Q: The target is a histidine kinase from Alphaproteobacteria, possibly a single domain of it: MRGTLIAGGMLAFAAAFGAALWYFQTVYWYRPVALDPAAGIGVPMEGTSDPAEAAALAVTLVRLSDGQPEVIPVEDFRATNAPTSPIKLRACFRVPFSLAHLTEAYRLYEGATPLKGPGWFDCFDYAQLTRDLEDGTALAFLAAPDVADGVDRVVAVYPDGRAYMWQQLRPGAFADGG

The starting antibody Fv, numbered sequentially along each chain, is: VH: QVQLQESGPGLVKPSETLSLTCTVSGGSIKESFTFWGWIRQPPGKGLEWIGSIIKSGIPFYNPSLKSRVTISVDTSKNQFSLKMNSMTAADTAVYYCARNTQEDDSSRNYYILRGFDYWGQGTLVTVSS VL: QSALTQPPSVSGAPGQRVAISCTGSSANIGAGLVVHWYQQLPRTAPKLLIYGNDKRASGVPDRFSGSQSGTSASLVITGLQPEDEADYFCQSYDRSLDAAVFGTGTKVTVL

Predicted starting complex, target first:
């Protein structure tokens, strides 16, 4: 009887702990991010411990002409982020520029690896986006470098104007011995 | 040193399809940030961009020609190609293939579009009955 | 109807300065699309001279310089040499035409 109660108690704790981890990692910490063309290029909500705090950002692309970020107009913007790390930002939107224009004006990004978003943020399908970048159906652009140490913001754009934004570790960020 | 060479017929009959191939040597067609372009020049006249393609196969076409142009890439042969349908006398020109690339200027910490920095020698295509 | 307009010809004596204008619009140069310049000697392919408005390609003498202001760009040749006699083209991207566009071309004659 006592061994059964202890084993049952350990299993119940493990299940509750797993459920709590799942809930905090996938729901509790995530907050909406609003589009604000006047906001900076920083990481929204990074450094805040208040999960209720809303954030905003400007969508930018880095110009080929001078290497500076340029705020671009976007439509149908939806985004989410969490303060738990600098790689939690996910956004979906449309760009009003042709892919040809984008490749002439803005910097392409090599080594784009879309990261999984929270399951309820269903506009962002990282697996499909990864396949489309690998086979060349979509192209990745540098939105903002160094939004955190070794972290880049990346925008993938499809020929039809659909666009997806995330943040990732720069390829080779840990390889330089730092 | 990257070198580009056009190949294909120099004479095409009206209404037929032009087919040209550009062979890349001294470099790889799979080079990142690189656009492989076709540009033409009627004798004694200016330059017209036809279209470009990147290693993944995404083509970029001049909308004025898009309805009759197909550009493709064959990475296994280090080649890219141009097909242009419904040729007319107005399409008589020297056809060039060329490379355009983005390149990081790390000395200035900014990014640079290089323009068409390598060109083939050009091939004259005459459209005549 | 050209998106980028250049004078048909300019001339100068050896050692003089010549300037070639490239007049665009708010759809190309005025939208921040960079300008490249090409030299074309008779019966040869174009050769890149200036890229990104003002940067010289490898091996191009520093007597060639480029600039951009507003909706226009300029190529300047100082210390004009006989071998500079050629056709010169500017090139940019036009977001209205959704195409790379070349200028109408300028013949430089060395007197």
């Amino acid at each position: 009887m006592r061994g059964t109660l202890i084993a049952g108690g350990m299993l119940a704790f493990a299940a509750a702990f797993g459920a709590a981890l799942w809930y905090f990692q996938t729901v509790y910490w995530y907050r909406p991010v609003a589009l604000d063309p006047a906001a900076g290029i920083g990481v929204p909500m990074e450094g805040t411990s208040d999960p209720a705090e809303a954030a905003a950002l400007a969508v930018t692309l880095v110009r080929l002409s001078d290497g500076q970020p340029e705020v671009i107009p976007v439509e149908d913007f939806r985004a989410t982020n969490a303060p738990t790390s600098p790689i939690k930002l996910r956004a979906c939107f449309r760009v009003p520029f042709s892919l040809a224009h984008l490749t002439e004006a803005y910097r392409l990004y090599e080594g784009a690896t879309p990261l999984k978003g929270p399951g309820w943020f269903d506009c962002f399908d990282y697996a499909q986006l990864t396949r489309d970048l690998e086979d060349g159906t979509a192209l990745a652009f540098l939105a903002a470098p160094d939004v955190a140490d070794g972290v880049d913001r990346v925008v993938a754009v499809y020929p039809d104007g659909r666009a997806y934004m995330w943040q990732q570790l720069r390829p080779g960020a840990f390889a330089d011995g730092g | 040193q990257v070198q580009l060479q056009e190949s294909g017929p120099g004479l095409v009959k009206p209404s037929e399809t032009l087919s040209l191939t550009c062979t890349v040597s001294g470099g790889s067609i799979k080079e990142s940030f690189t656009f492989w372009g076709w540009i033409r020049q009627p004798p004694g006249k200016g330059l017209e961009w036809i279209g470009s393609i990147i290693k993944s196969g995404i083509p970029f076409y001049n909308p004025s020609l898009k309805s009759r142009v197909t550009i493709s890439v064959d990475t296994s042969k280090n080649q890219f190609s141009l097909k242009m349908n419904s040729m007319t006398a107005a399409d008589t020109a020297v056809y060039y293939c060329a490379r355009n690339t983005q390149e990081d200027d790390s000395s200035r910490n900014y990014y640079i579009l290089r323009g068409f920095d390598y060109w083939g020698q050009g091939t004259l295509v005459t459209v005549s009955s | 109807q050209s998106a980028l307009t250049q004078p048909p010809s300019v001339s100068g004596a050896p050692g003089q300065r010549v300037a070639i204008s490239c007049t665009g619009s708010s759809a190309n140069i005025g939208a921040g699309l960079v300008v490249h310049w090409y030299q074309q000697l008779p019966r040869t392919a174009p050769k890149l001279l200036i890229y990104g408005n003002d940067k010289r390609a490898s091996g191009v003498p520093d007597r060639f310089s480029g600039s951009q202001s507003g909706t226009s760009a300029s190529l300047v040749i100082t210390g004009l040499q006989p071998e500079d006699e050629a056709d010169y083209f500017c090139q940019s991207y036009d977001r209205s035409l959704d195409a790379a566009v070349f200028g109408t071309g300028t013949k430089v004659t060395v007197l």

Where does it sit on the target?

A: The structures and binding effects described here are computed predictions, not laboratory results. The site centres on the target's helical stretch from Leu99 to Ala105 and the loop that follows, through Glu110. Light CDR3 lies against the helix, heavy CDR1 and CDR3 meet the loop, and heavy CDR2 reaches Gly136 and Leu139. Target residues Arg63 to Gly67 form another flank, near light CDR1.

Q: What does light G32R do in the first trial?

A: Predicted binding is stronger. The CDR1 glycine only grazes target Ser65, whereas arginine forms a salt bridge with Asp66 and lies against Arg63. The salt bridge and added contact probably outweigh the repulsion between the arginines. Light Arg32 enters the parent sequence, the best design so far.

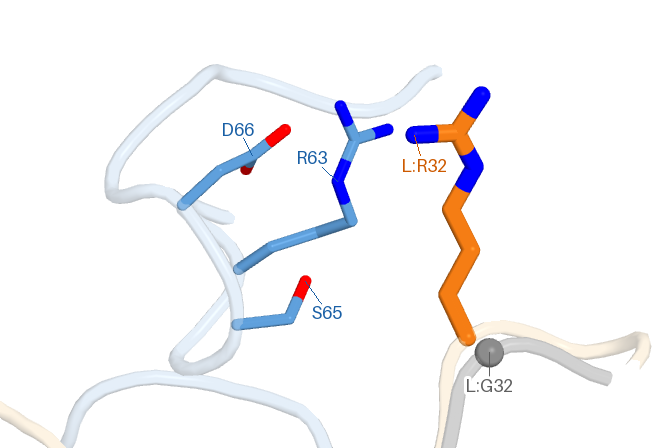
Light G32R beside target Arg63, Ser65 and Asp66, with the old side chain gray, the new one orange and target residues blue. Dashes in these pictures mark polar contacts in a single prediction; some don't hold up in repeat predictions, and the text doesn't count them.

Q: What about light Y93Q?

A: It is predicted to bind far worse than the parent sequence. This CDR3 tyrosine rests against target Ala100, His101 and Glu104 and hydrogen-bonds to the His101 backbone. Glutamine keeps only the Glu104 contact. Heavy Gln102 also loses its bond to the target Tyr106 backbone, and heavy Leu113 leaves target Leu64, suggesting that the ring helps seat both chains. Tyrosine stays.

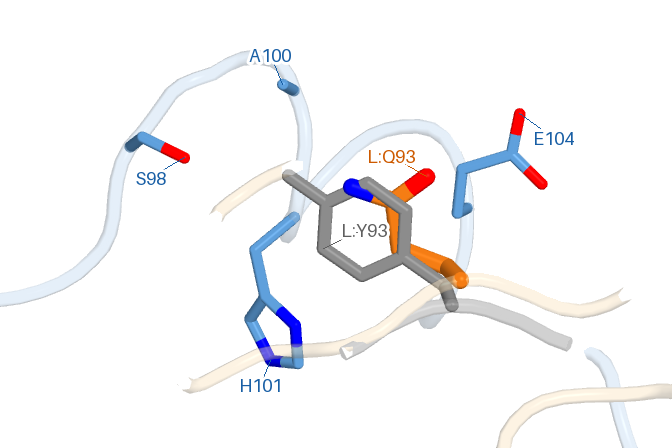
Light Y93Q with target Ser98, Ala100, His101 and Glu104.

Q: And heavy I54F, in CDR2?

A: This substitution is predicted to be neutral. Isoleucine and phenylalanine both touch target Leu139, so either hydrophobic shape seems to serve. The parent sequence keeps isoleucine.

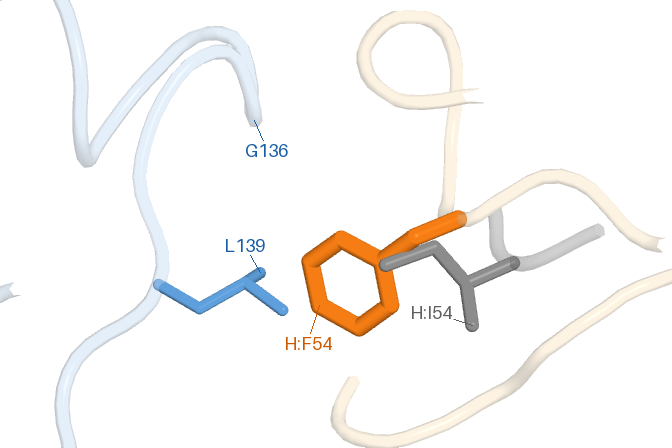
Heavy I54F with target Gly136 and Leu139.

Q: How does heavy I112T + light A100I fare?

A: The pair is expected to enhance affinity. Heavy position 112, in CDR3, only brushes target Leu64 with either residue. In light CDR3, alanine has no lasting target contact, while the longer isoleucine reaches Glu104. That added contact may help, but this trial cannot divide the credit. Both substitutions are carried forward.

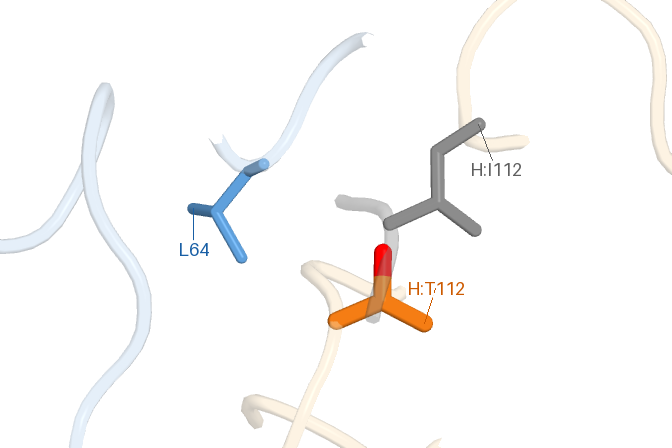
Heavy I112T near target Leu64.

Q: What happens with light L33M?

A: Predicted binding is about the same. The CDR1 leucine contacts target Glu104 and Ala105; methionine keeps Ala105 and trades Glu104 for His101, while heavy Phe35 loses touch with target Leu108. The flexible side chain appears to rearrange contacts without net gain, and leucine remains.

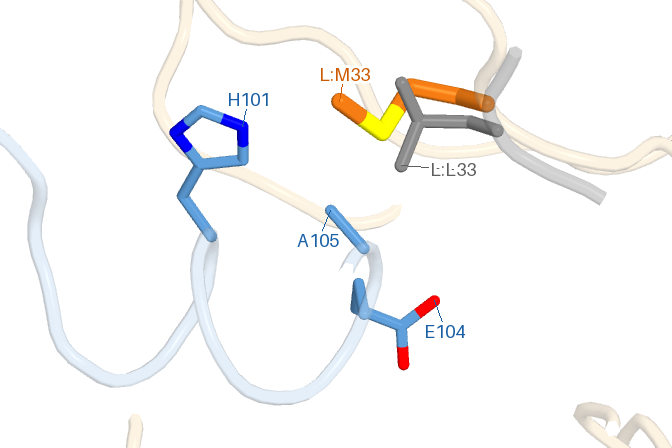
Light L33M with target His101, Glu104 and Ala105.

Q: What is the result of heavy F33G + light Y93R?

A: Together they are predicted to impair binding severely. Heavy Phe33, in CDR1, covers target Leu108, Tyr109 and Glu110, whereas glycine scarcely reaches Leu108. Light Arg93 still touches target Ala100, His101 and Glu104 but lacks the backbone hydrogen bond. Heavy Phe35 also parts from target Leu108, and light Leu33 from Glu104. Losing either aromatic ring could be responsible, and neither substitution is kept.

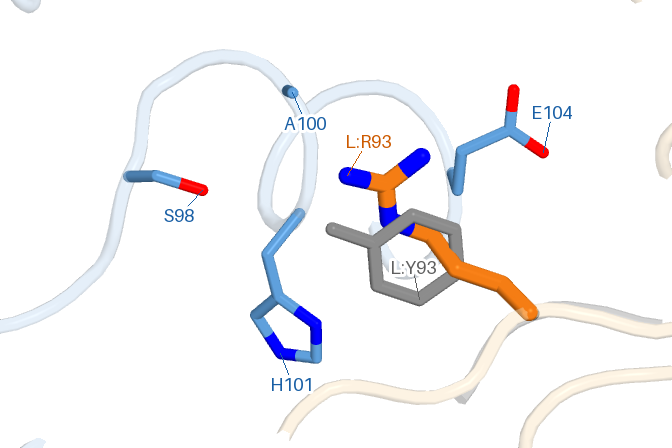
Light Y93R with target Ser98, Ala100, His101 and Glu104.

Q: And light D98V, in CDR3?

A: It is predicted to be deleterious. Aspartate hydrogen-bonds to target Ser98, just before the helix. Valine has no polar side-chain group and hardly meets the serine, so the lost bond is the likely cost. Aspartate stays.

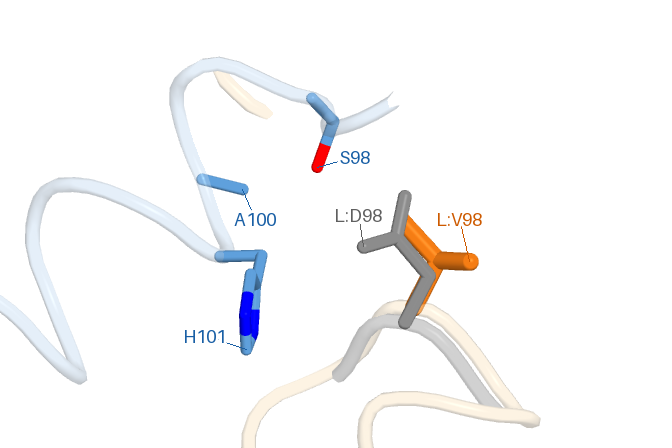
Light D98V with target Ser98, Ala100 and His101.

Q: How does light Y93V compare with the parent sequence?

A: Predicted binding is much weaker. Valine retains the target Glu104 contact but loses Ala100 and His101, including the hydrogen bond. Light Leu33 shifts from Glu104 to His101, and heavy Ile58 picks up target Pro159, apparently without making up the loss. Valine seems too short to span this face of the helix, and it is dropped.

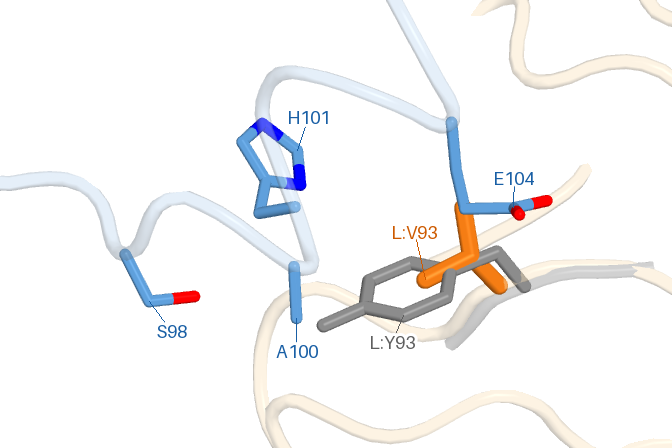
Light Y93V with target Ser98, Ala100, His101 and Glu104.

Q: What does heavy F60Y do?

A: It is expected to reduce affinity. Both rings sit against target Leu99 and Ala100 from CDR2, so the contacts do not explain the result. Possibly the added hydroxyl is poorly accommodated beside these nonpolar residues. Phenylalanine is retained.

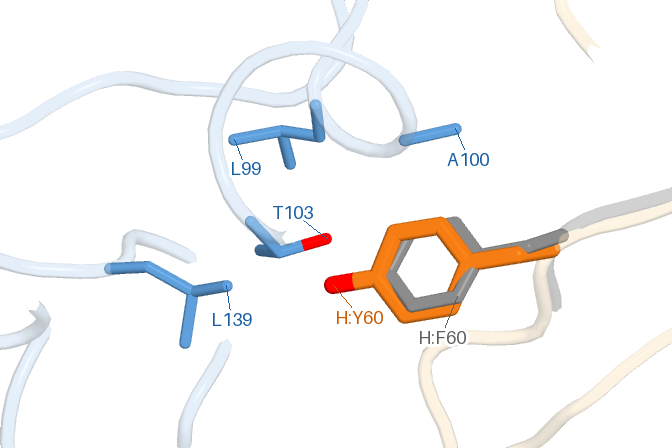
Heavy F60Y with target Leu99, Ala100, Thr103 and Leu139.

Q: And light I100V?

A: The predicted effect is neutral. Valine, shorter by a carbon, barely reaches target Glu104, which isoleucine contacts. Close contact there therefore seems unnecessary, which cautions against crediting it for the earlier pair's gain. Isoleucine stays in the parent sequence.

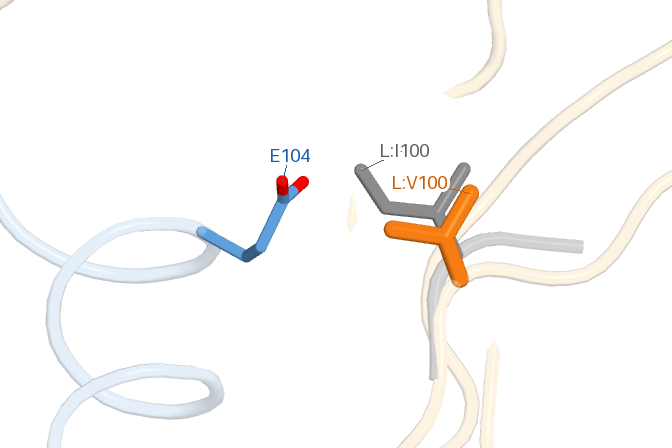
Light I100V near target Glu104.

Q: What comes of light R32G + Y93D?

A: This variant is predicted to bind worse. Glycine gives up the salt bridge to target Asp66 and the contact with Arg63. Aspartate loses target Ala100 but touches Glu104 and hydrogen-bonds to His101. Heavy Tyr110 gains contact with target Asp66, and light Leu33 moves from Glu104 to His101. Both substitutions plausibly contribute to the decline, and neither is adopted.

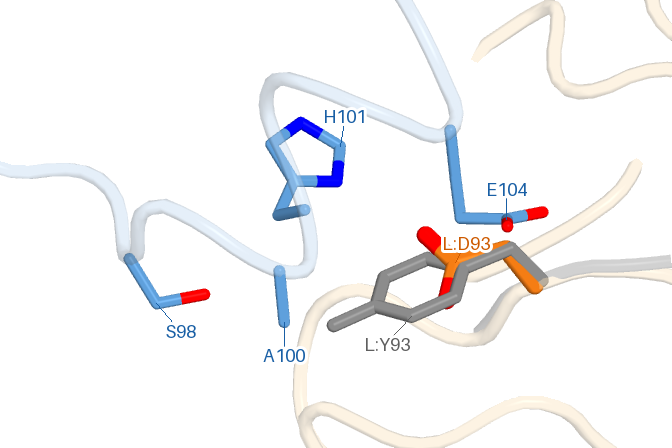
Light Y93D with target Ser98, Ala100, His101 and Glu104.

Q: What about light Y93N?

A: It is predicted to impair binding, though less than glutamine or valine does there. Like aspartate, asparagine hydrogen-bonds to target His101 and touches Glu104, with the same shift of light Leu33. A bond to His101 may soften the loss without replacing the ring's broad coverage, which includes target Ala100. Tyrosine remains.

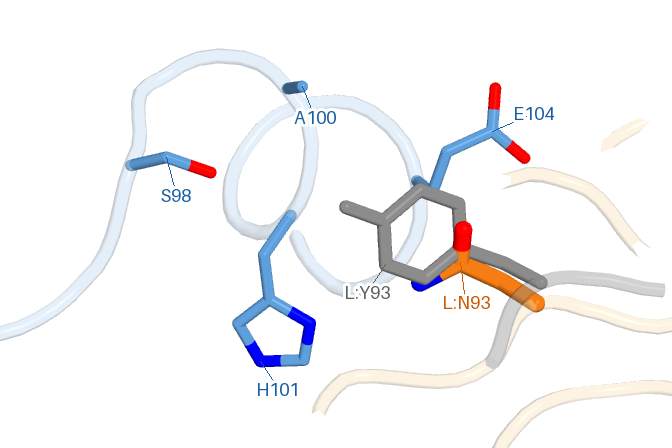
Light Y93N with target Ser98, Ala100, His101 and Glu104.

Q: How does heavy D104Y, in CDR3, turn out?

A: It is predicted to be beneficial. Neither residue makes a persistent target contact. However, heavy Tyr110 now lies against target Ser65 and Asp66 and hydrogen-bonds to the Ser65 backbone. The effect is probably indirect, perhaps through the shape or charge of the loop. Heavy Tyr104 joins the parent sequence.

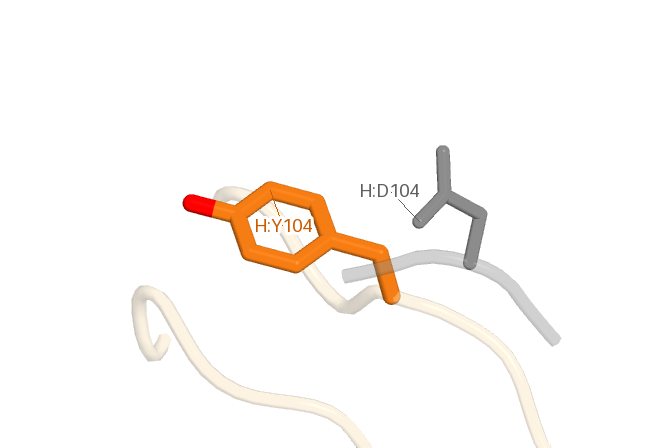
Heavy D104Y, with no target residue close enough to be drawn.

Q: And heavy S32G?

A: Predicted binding is essentially unchanged. This CDR1 serine hydrogen-bonds to target Glu110 in the starting design but only skims it in the parent sequence. Glycine makes no stable contact, so little appears to be lost. Serine is kept.

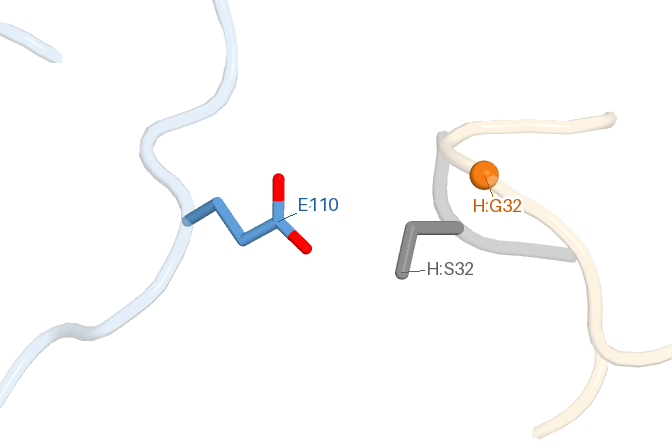
Heavy S32G near target Glu110.

Q: Which design is best overall?

A: The one carrying heavy D104Y + I112T and light G32R + A100I. It is predicted to bind far better than the start, with a confidently modelled interface in which heavy Thr112 also hydrogen-bonds to the target Leu64 backbone. Its sequence is: VH: QVQLQESGPGLVKPSETLSLTCTVSGGSIKESFTFWGWIRQPPGKGLEWIGSIIKSGIPFYNPSLKSRVTISVDTSKNQFSLKMNSMTAADTAVYYCARNTQEYDSSRNYYTLRGFDYWGQGTLVTVSS VL: QSALTQPPSVSGAPGQRVAISCTGSSANIGARLVVHWYQQLPRTAPKLLIYGNDKRASGVPDRFSGSQSGTSASLVITGLQPEDEADYFCQSYDRSLDAIVFGTGTKVTVL

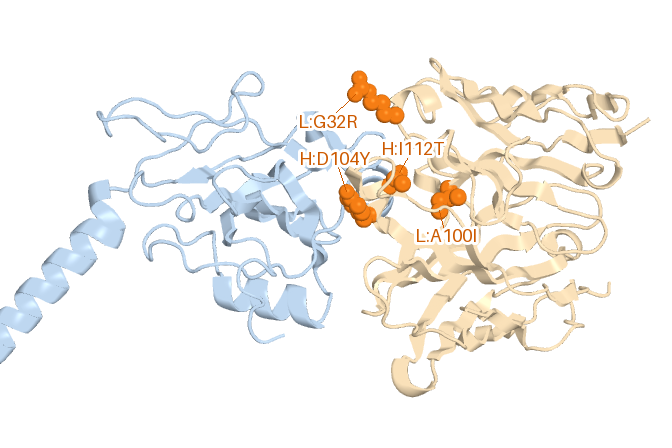
The whole final complex, with the target pale blue, the binder pale orange and the side chains that differ from the start as orange spheres.

Q: What does this target want from a binder?

A: At the helix, the predictions favor tyrosine at light 93, combining broad contact with a hydrogen bond to target His101. They also favor a hydrogen-bonding aspartate at light 98 for target Ser98, and phenylalanine at heavy 60 against target Leu99 and Ala100. On the flank, they favor arginine at light 32 to pair with target Asp66, and tyrosine at heavy 104, which seems to help heavy Tyr110 engage.

Heavy Phe33 covers the target's loop and heavy Gln102 bonds to its backbone, though neither is tested alone. Heavy 54 and light 33 and 100 tolerate the similar hydrophobic residues tried, and heavy 32 tolerates glycine. The predictions argue against smaller side chains at light 93, valine at light 98 and an added hydroxyl at heavy 60.